The target is a cupin domain protein from Alphaproteobacteria, annotated as an (S)-ureidoglycine aminohydrolase.

Target sequence: MYKVTDADLDQAPDLEFPFHPGSRFRAVNTGIDEPAAQINFEDFVKGQAITWTMPHDEVQYVVSGCAQITYHLPPLMQESATVVAGPGCVYLLPQGARIVWTVLSDEPFRHLCICWPNPAYPIPLAASVDGKKKQDQGTTL

The site is largely nonpolar and rich in proline. It spans target loops around Pro18, Pro75 and Pro119, together with strand residues such as Phe25, Trp52 and Arg98. The starting design, a 92-residue helical minibinder, meets it mainly through helices 3 and 4.

Starting binder: SLEELLEKVTKIILEVYKNSDDPEEEVAKTLEEELGMSEKQAKLQASLQVRFIEKLEKRANGNLSDDDLREYINRYVEAIMAFLMLAEQLSN

Co-folded model of the target and the binder:
């Protein structure tokens, strides 16, 4: 059994989201072996808002921090909604929606991400899981 | 540049959707050739994009303009490029 915690994400490098100068985020893969979905732990830091058009469906469960989330649904971005999400919130980001995350809190907006179908993004494995997998691989085969 | 590559790939894929009855294979080939994706990942991402475009066409009742289609293809390619660039950052 593998466990991913705040410490794994706290140790991950700060990244700038491409095409979003001034944005900062972190992400680690949980190592949960699910062929149908990719499951990551991620946060966004207060600063430049991140805009993303969802190439897949995604559920986010908020662990800490607070953000305003605006979505615009195709075809012409005429349907929109805005919510404020904090710890304990869960929401679906459907494929095709254009999402804007604006972090409101001074602490990072941290969430569990479940993406499906599995997009196979090369998100680095959480360090605590990586160490455990190497240990297990050293036992056989 | 990144913006030039994004525009180039968007244009190629737009022409695929306009000229092909089965665009999925041609989109995957474009992702392999222009963005250097593996065959397996390119096929997965092409499938996701085709499903996305099919959803857009249904919502527009078949009346999605070329400009709207281009915009959505552009946003999808941008997302793929973003994750490829992040992977490169993390490998260094």
């Amino acid at each position: 059994m593998y466990k991913v915690t705040d410490a794994d994400l706290d140790q991950a490098p700060d990244l700038e989201f491409p095409f979003h100068p001034g944005s900062r985020f972190r992400a680690v893969n949980t190592g949960i072996d699910e062929p149908a979905a990719q499951i990551n732990f991620e946060d966004f830091v207060k600063g430049q808002a991140i805009t993303w058009t969802m190439p897949h469906d995604e559920v986010q469960y908020v662990v800490s921090g607070c953000a305003q989330i605006t979505y615009h649904l195709p075809p012409l971005m005429q349907e929109s909604a805005t919510v404020v999400a904090g710890p304990g919130c869960v929401y679906l980001l459907p494929q095709g929606a254009r999402i804007v995350w604006t972090v409101l809190s001074d602490e990072p907006f941290r969430h569990l991400c479940i993406c499906w179908p599995n997009p196979a993004y090369p998100i680095p494995l959480a360090a605590s899981v990586d160490g455990k997998k190497k240990q297990d691989q050293g036992t056989t085969l | 540049s990144l913006e030039e590559l994004l525009e180039k790939v968007t244009k190629i894929i737009l022409e695929v959707y306009k000229n092909s009855d089965d665009p999925e294979e041609e989109v995957a080939k474009t992702l392999e050739e222009e963005l250097g994706m593996s065959e397996k990942q390119a096929k997965l991402q092409a499938s996701l994009q085709v499903r996305f475009i099919e959803k857009l066409e249904k919502r527009a009742n078949g009346n999605l303009s070329d400009d709207d289609l281009r915009e959505y293809i552009n946003r999808y390619v941008e997302a793929i490029m973003a994750f490829l660039m992040l992977a490169e950052q993390l490998s260094n």

All structures and binding effects described here are computed, and none of the binders has been made or tested. Each candidate changes the reference, meaning the best binder so far, and is compared with it.

## Candidate 1

Q41F/F83L is predicted to leave binding about the same. On helix 3, Phe41 only grazes target Pro119 and Ala120, as the glutamine did. On helix 4, Leu83 keeps target Trp52 and Tyr121 but gives up Ile123, suggesting that an aromatic ring is dispensable there. The starting design remains the reference.

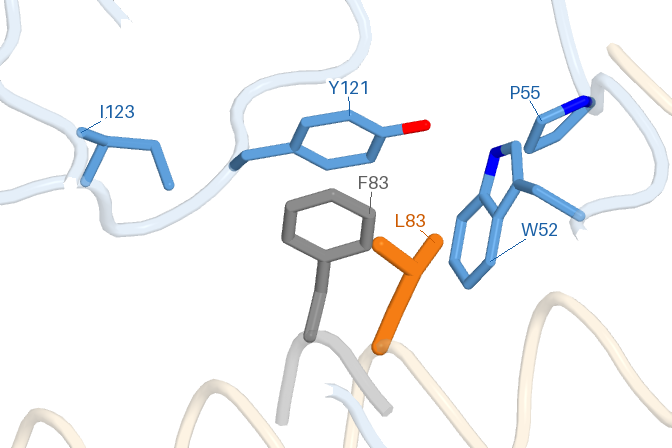
F83L beside target Trp52, Tyr121 and Ile123, with the old side chain gray, the new one orange and target residues blue. Throughout, dashed lines are the polar contacts of just the one model drawn; a bond that most other predictions lack is treated as absent in the text.

## Candidate 2

L48W/E78H is computed to be unfavorable. Trp48 on helix 3 retains the backbone hydrogen bond to target Gln95 and extends its packing from Pro117 to His56, Asn118 and Pro119. His78 on helix 4 lies against target Phe19, as the glutamate did. The contacts do not explain the decline, and neither change is kept.

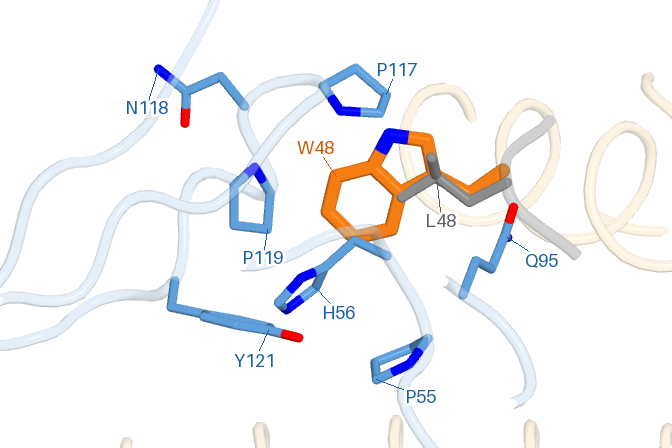
L48W among target His56, Gln95, Pro117, Asn118 and Pro119.

## Candidate 3

F83L/L86I is predicted to improve binding. Leu83 again rests on target Trp52 and Tyr121. Ile86, a turn further along helix 4, releases target Leu15 but keeps Phe17, Pro18 and Phe25, while binder Met85 gains contact with target Phe19. The branched isoleucine may fit this nonpolar patch better, although it is never tried alone. This candidate becomes the reference.

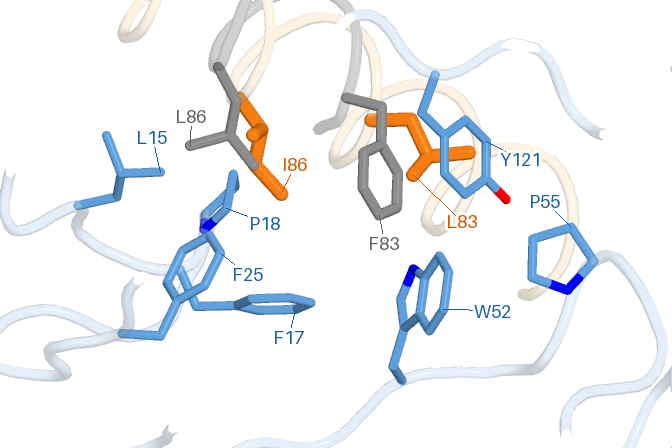
L86I and F83L with target Phe17, Pro18, Phe25, Trp52 and Tyr121.

## Candidate 4

The predicted effect of R75W/A82I, both on helix 4, is positive. Trp75 keeps target Thr53 and Arg98, adds Met77, and removes a positive charge that sat close to Arg98. Where alanine reached only target Pro18, Ile82 also meets Phe17, Phe19 and Trp52. Relief of repulsion and fuller hydrophobic packing could each contribute. Both changes are carried forward.

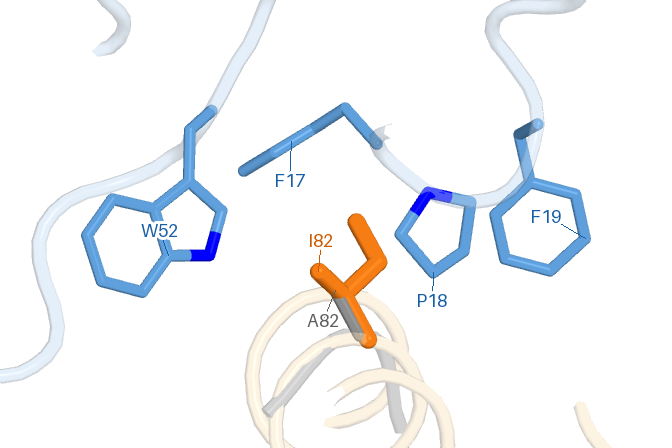
A82I surrounded by target Phe17, Pro18, Phe19 and Trp52.

## Candidate 5

F52H/Y72W is predicted to impair binding. The more polar His52 on helix 3 keeps target Gln95 and Gly96 but loses Pro74. Trp72 on helix 4 gains target Leu73 and Gly96 at the cost of Met77 and the tyrosine's hydrogen bond to the Leu76 backbone. Binder Lys55 and Tyr76 also lose hydrogen bonds, so the new packing may not repay the polar losses. The reference stands.

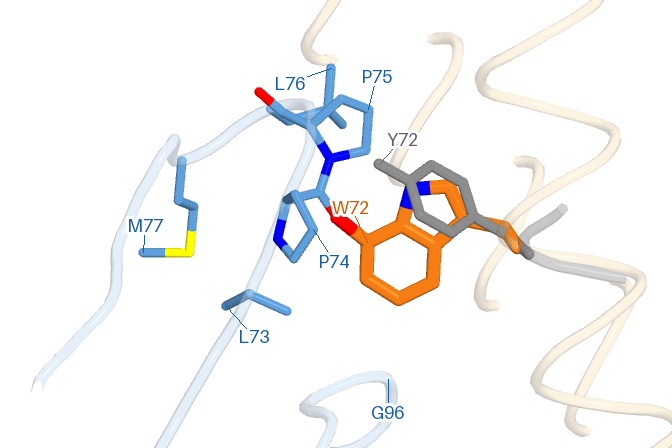
Y72W against the target loop from Leu73 to Met77, with Gly96.

## Candidate 6

R59A/A79G is predicted to diminish binding. Arg59 on helix 3 lay along target Leu73 and Pro75 and hydrogen-bonded to the Pro74 backbone, whereas alanine reaches only Pro75. Gly79 on helix 4 trades packing on target Trp52 for a backbone hydrogen bond to it. Lost surface and glycine's poor helix propensity are plausible causes. Both changes are dropped.

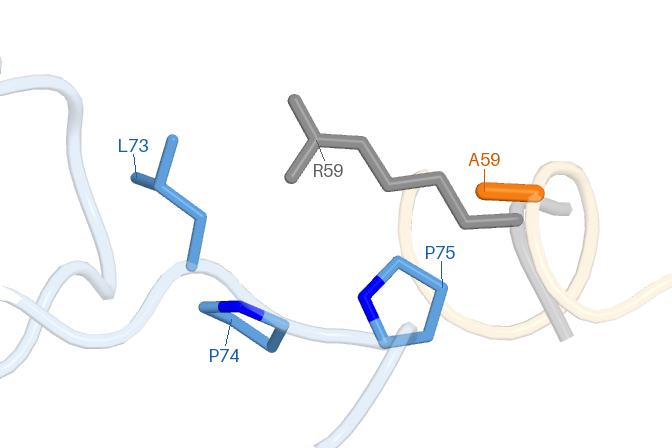
R59A next to target Leu73, Pro74 and Pro75.

## Candidate 7

For E78D/M85V, the predicted effect is negative. Both helix 4 positions keep their packing, Asp78 on target Phe19 and Val85 on Pro18. However, the salt bridge that Glu78 makes with target Arg98 in the reference disappears, probably because aspartate is too short. Valine is also less suited to a helix than methionine. Neither is retained.

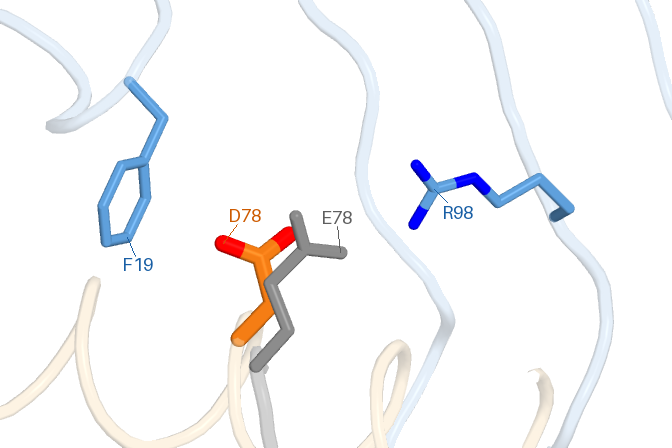
E78D with target Phe19 and Arg98.

## Candidate 8

L2Y/L44A/L90D is computed to be unfavorable. Tyr2 on helix 1 preserves contact with target Phe19, but Ala44 on helix 3 no longer reaches Pro119. Asp90, near the end of helix 4, keeps target Pro124 and loses Leu15, placing a charge beside nonpolar residues. Reduced hydrophobic cover is a likely cause, and the reference is unchanged.

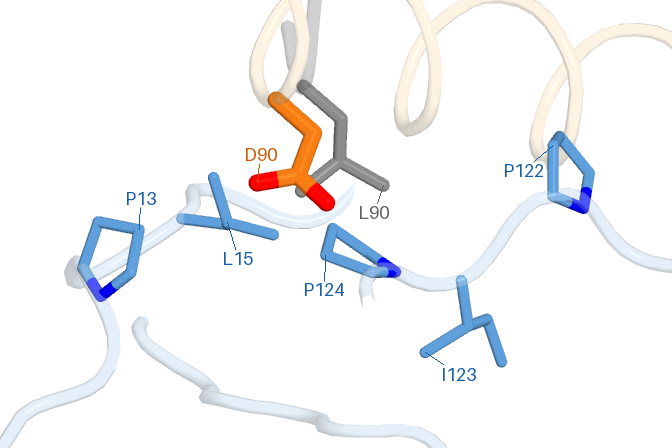
L90D near target Leu15, Pro122 and Pro124.

## Candidate 9

Y76K/Q89I is predicted to impair binding severely. Tyr76 both packed on target Pro55 and hydrogen-bonded to its backbone, while lysine hardly contacts it. Gln89 similarly combined packing on target Leu15 with a hydrogen bond to the Glu16 backbone, and isoleucine merely brushes Leu15. Helix 4 thus appears to lose anchors at widely separated points. The pair is rejected.

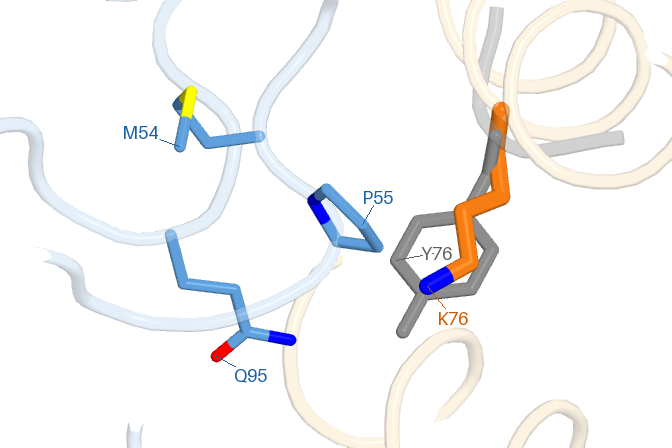
Y76K beside target Met54, Pro55 and Gln95.

## Candidate 10

Q45Y/L90R is predicted to diminish binding. Tyr45 on helix 3 maintains the hydrogen bond to the target Pro119 backbone and adds packing on Pro55 and Pro119. Arg90 keeps target Pro124 and bonds to the Pro122 backbone, but loses Leu15. That loss may matter, though the contacts alone give no clear explanation. The reference stays.

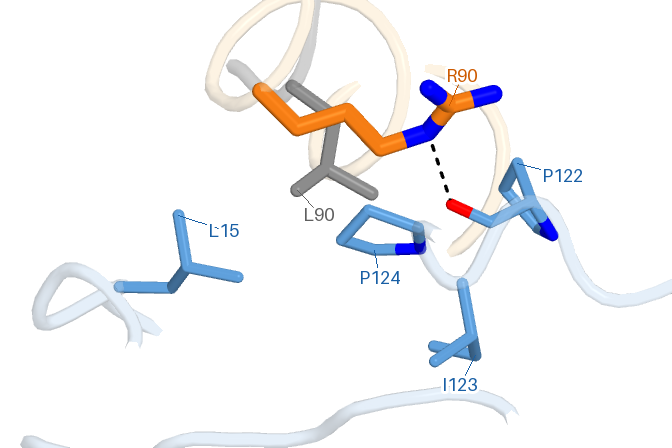
L90R with target Leu15, Pro122 and Pro124.

## Candidate 11

K55R/N63G/M85L is predicted to boost binding. Arg55 on helix 3 keeps the lysine's hydrogen bond to target Gln95 and adds a salt bridge to Asp57, and binder Arg51 now engages both residues too. Gly63, in a loop, has no stable target contact, like the asparagine before it, and Leu85 packs on target Pro18 as methionine did. The polar network is the likeliest source of the gain, though it is not isolated. All three changes enter the reference.

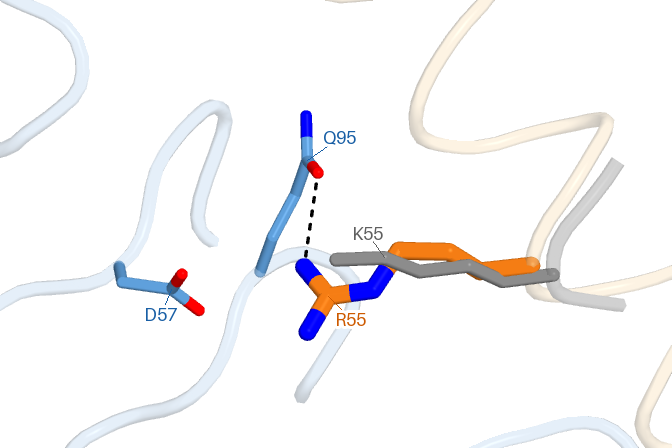
K55R with target Asp57 and Gln95.

## Candidate 12

L48N/L64I has a negative predicted effect. Asn48 keeps the backbone hydrogen bond to target Gln95 but loses the leucine's packing on Pro117 and Pro119, whose rings probably suit a nonpolar partner. Nearby, binder Gln45 loses its hydrogen bond to target Pro119. In the binder loop, Ile64 gives up a marginal contact with target Pro75. Neither change is adopted.

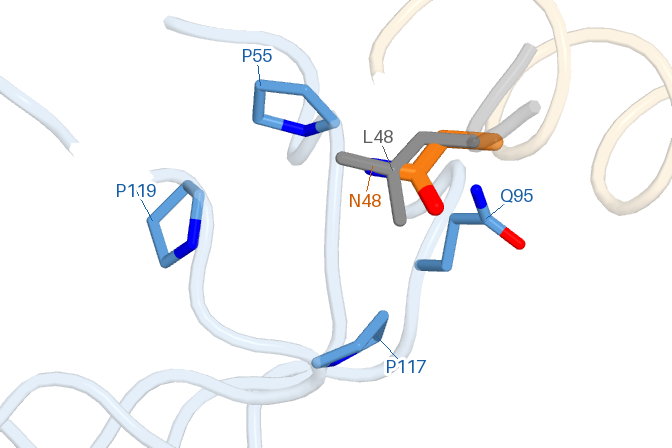
L48N among target Gln95, Pro117 and Pro119.

## Candidate 13

L44R/L64I is computed to be unfavorable. Arg44 preserves packing on target Pro119 and Ala120 and adds a hydrogen bond to the Asn118 backbone, while binder Arg51 loses contact with target Pro117. Ile64 again makes no lasting contact. Since it recurs from the previous candidate, the loop change could share responsibility. The reference is retained.

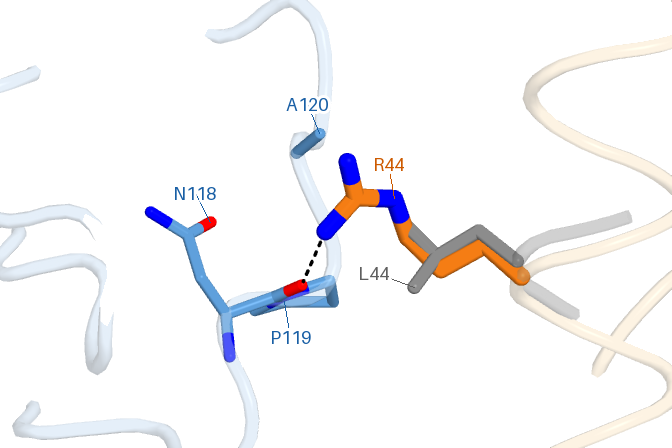
L44R alongside target Asn118, Pro119 and Ala120.

## Candidate 14

The predicted effect of L56Y/I86Q is strongly negative. Leu56 on helix 3 rested on target Pro74 and Pro75; tyrosine leaves Pro75, meets Gly96 and bonds to the Gln95 backbone, while binder Arg55 loses its bond to Gln95. Gln86 puts a polar amide against target Phe17 and Pro18 and loses Phe25. Both hydrophobic patches appear compromised, and the changes are discarded.

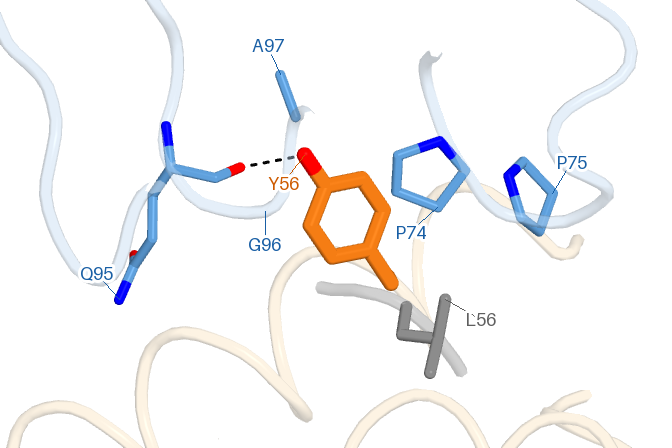
L56Y with target Pro74, Pro75, Gln95 and Gly96.

## Candidate 15

F52D/L85M is predicted to impair binding. Asp52 still touches target Gln95 but not Gly96, and the restored Met85 keeps Pro18. Binder Tyr72 also loses target Pro75, and binder Tyr76 its bond to target Pro55. A small carboxylate is probably a poor substitute for a ring covering this surface. The reference holds.

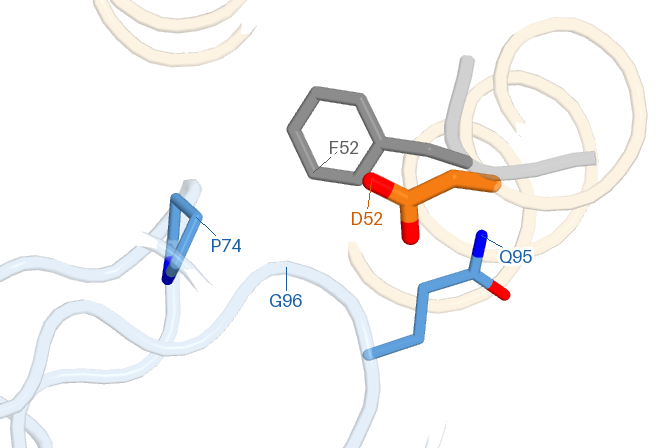
F52D near target Pro74, Gln95 and Gly96.

## Candidate 16

Y76F/A87G/L90A, all on helix 4, is predicted to diminish binding. Phe76 packs on target Pro55 but lacks the hydroxyl for the backbone hydrogen bond. Gly87, like alanine, only skims target Pro122, and Ala90 keeps Pro124 without reaching Leu15. Helix 3 also loses contacts with target Pro119 and Ala120, so the cost may be spread widely. None is carried forward.

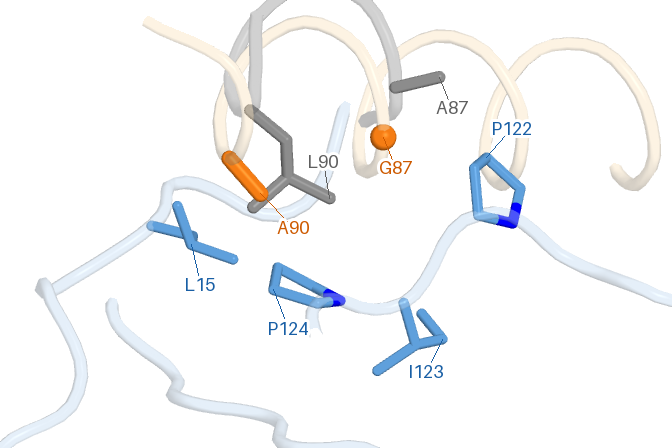
L90A and A87G with target Leu15, Pro122 and Pro124.

## Candidate 17

L44K/F52Y is computed to be unfavorable. Lys44 keeps the leucine's packing and bonds to the target Asn118 backbone, and Tyr52 still covers target Gln95 and Gly96. The visible losses lie elsewhere: binder Arg55 and Tyr76 lose hydrogen bonds, and binder Leu56 leaves target Pro75. These may outweigh new contacts from binder Gln41 and Gln89. The reference is unchanged.

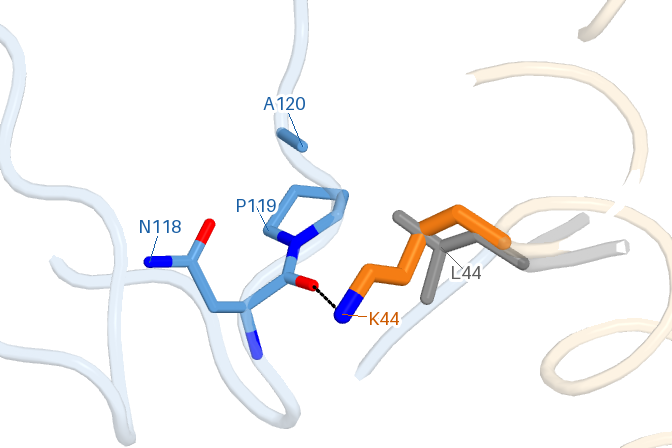
L44K against target Asn118, Pro119 and Ala120.

## Candidate 18

L56F/L85V is predicted to diminish binding sharply. Val85 retains target Pro18, but Phe56, like tyrosine earlier, exchanges target Pro75 for Gly96. Binder Arg51 loses its salt bridge to target Asp57, and both it and Arg55 lose their bonds to Gln95. The ring may disturb the seating of helix 3, although valine could contribute. Both changes are rejected.

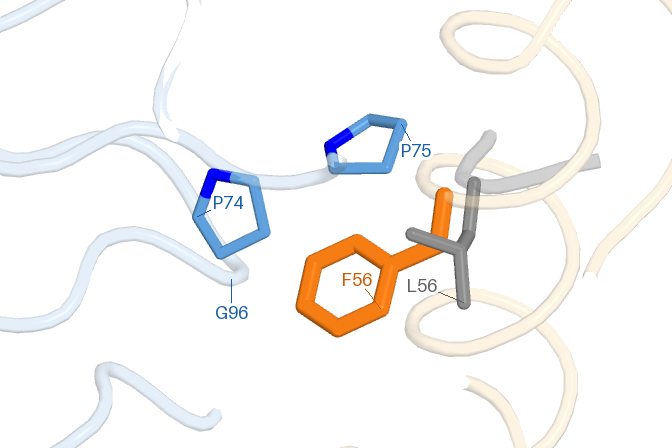
L56F with target Pro74, Pro75 and Gly96.

## Candidate 19

R51M/L56Y/L85V has a strongly negative predicted effect. Met51 on helix 3 cannot form the arginine's salt bridge to target Asp57; it also leaves Pro117 and only grazes Gln95. Tyr56 again abandons target Pro75, this time bonding to the Gly96 backbone, while Val85 keeps Pro18. A broken polar network and an ill-fitting ring probably compound each other. The reference stays.

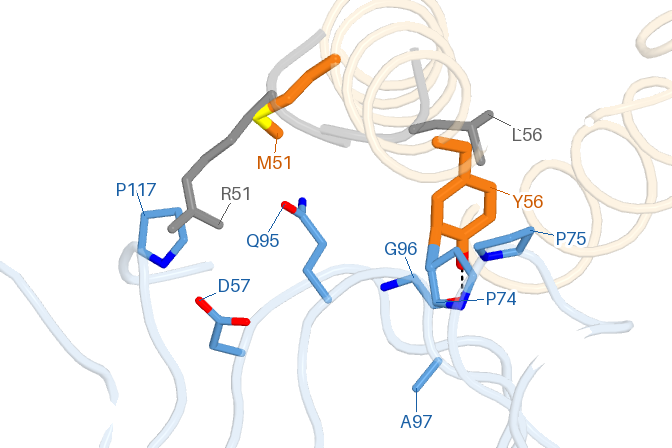
L56Y and R51M with target Asp57, Pro74, Pro75, Gln95, Gly96 and Pro117.

## Final design and preferences of the target

Candidate 11 is the best design overall, carrying K55R/N63G/R75W/A82I/F83L/M85L/L86I. It is predicted to bind far better than the starting design, and its interface is modelled with confidence.

Final binder: SLEELLEKVTKIILEVYKNSDDPEEEVAKTLEEELGMSEKQAKLQASLQVRFIERLEKRANGGLSDDDLREYINWYVEAIMILLLIAEQLSN

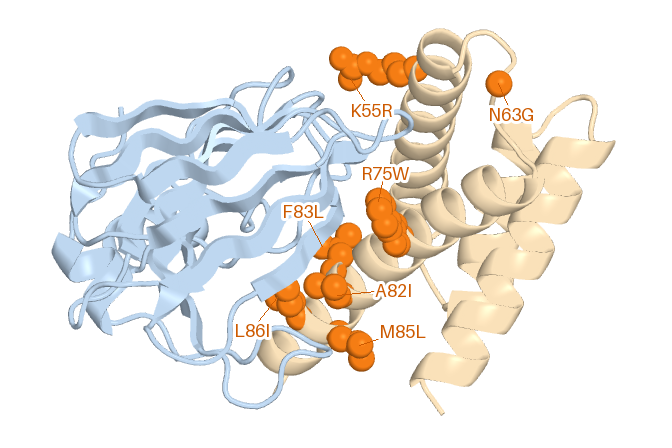
The final complex, with the target pale blue, the binder pale orange and side chains that differ from the start as orange spheres.

On helix 4, the predictions favor aliphatic side chains against the target's aromatic and proline rings: Ile82 and Ile86 at the patch around Phe17 and Pro18, Leu85 on Pro18, Leu83 on Tyr121, and Leu90 spanning Leu15 and Pro124. Near target Arg98, they favor a neutral Trp75 and an acid long enough to reach it, Glu78. Binder Tyr72 covers the target's Pro74 loop, while binder Tyr76 and Gln89 combine packing with hydrogen bonds to the target backbone.

On helix 3, they favor Arg51 and Arg55 facing target Asp57 and Gln95. Around this pair, Leu44 and Leu48 cover the target's Pro119 loop, Phe52 lies over Gln95 and Gly96, and Leu56 and Arg59 meet the Pro75 loop.

The predictions weigh most heavily against designs with an aromatic ring at binder position 56, or with Tyr76 and Gln89 replaced together. They also disfavor polar or much smaller replacements at the hydrophobic positions, and valine at 85, and added contacts alone do not ensure a gain. Because every candidate combines changes, these preferences for individual positions remain inferences.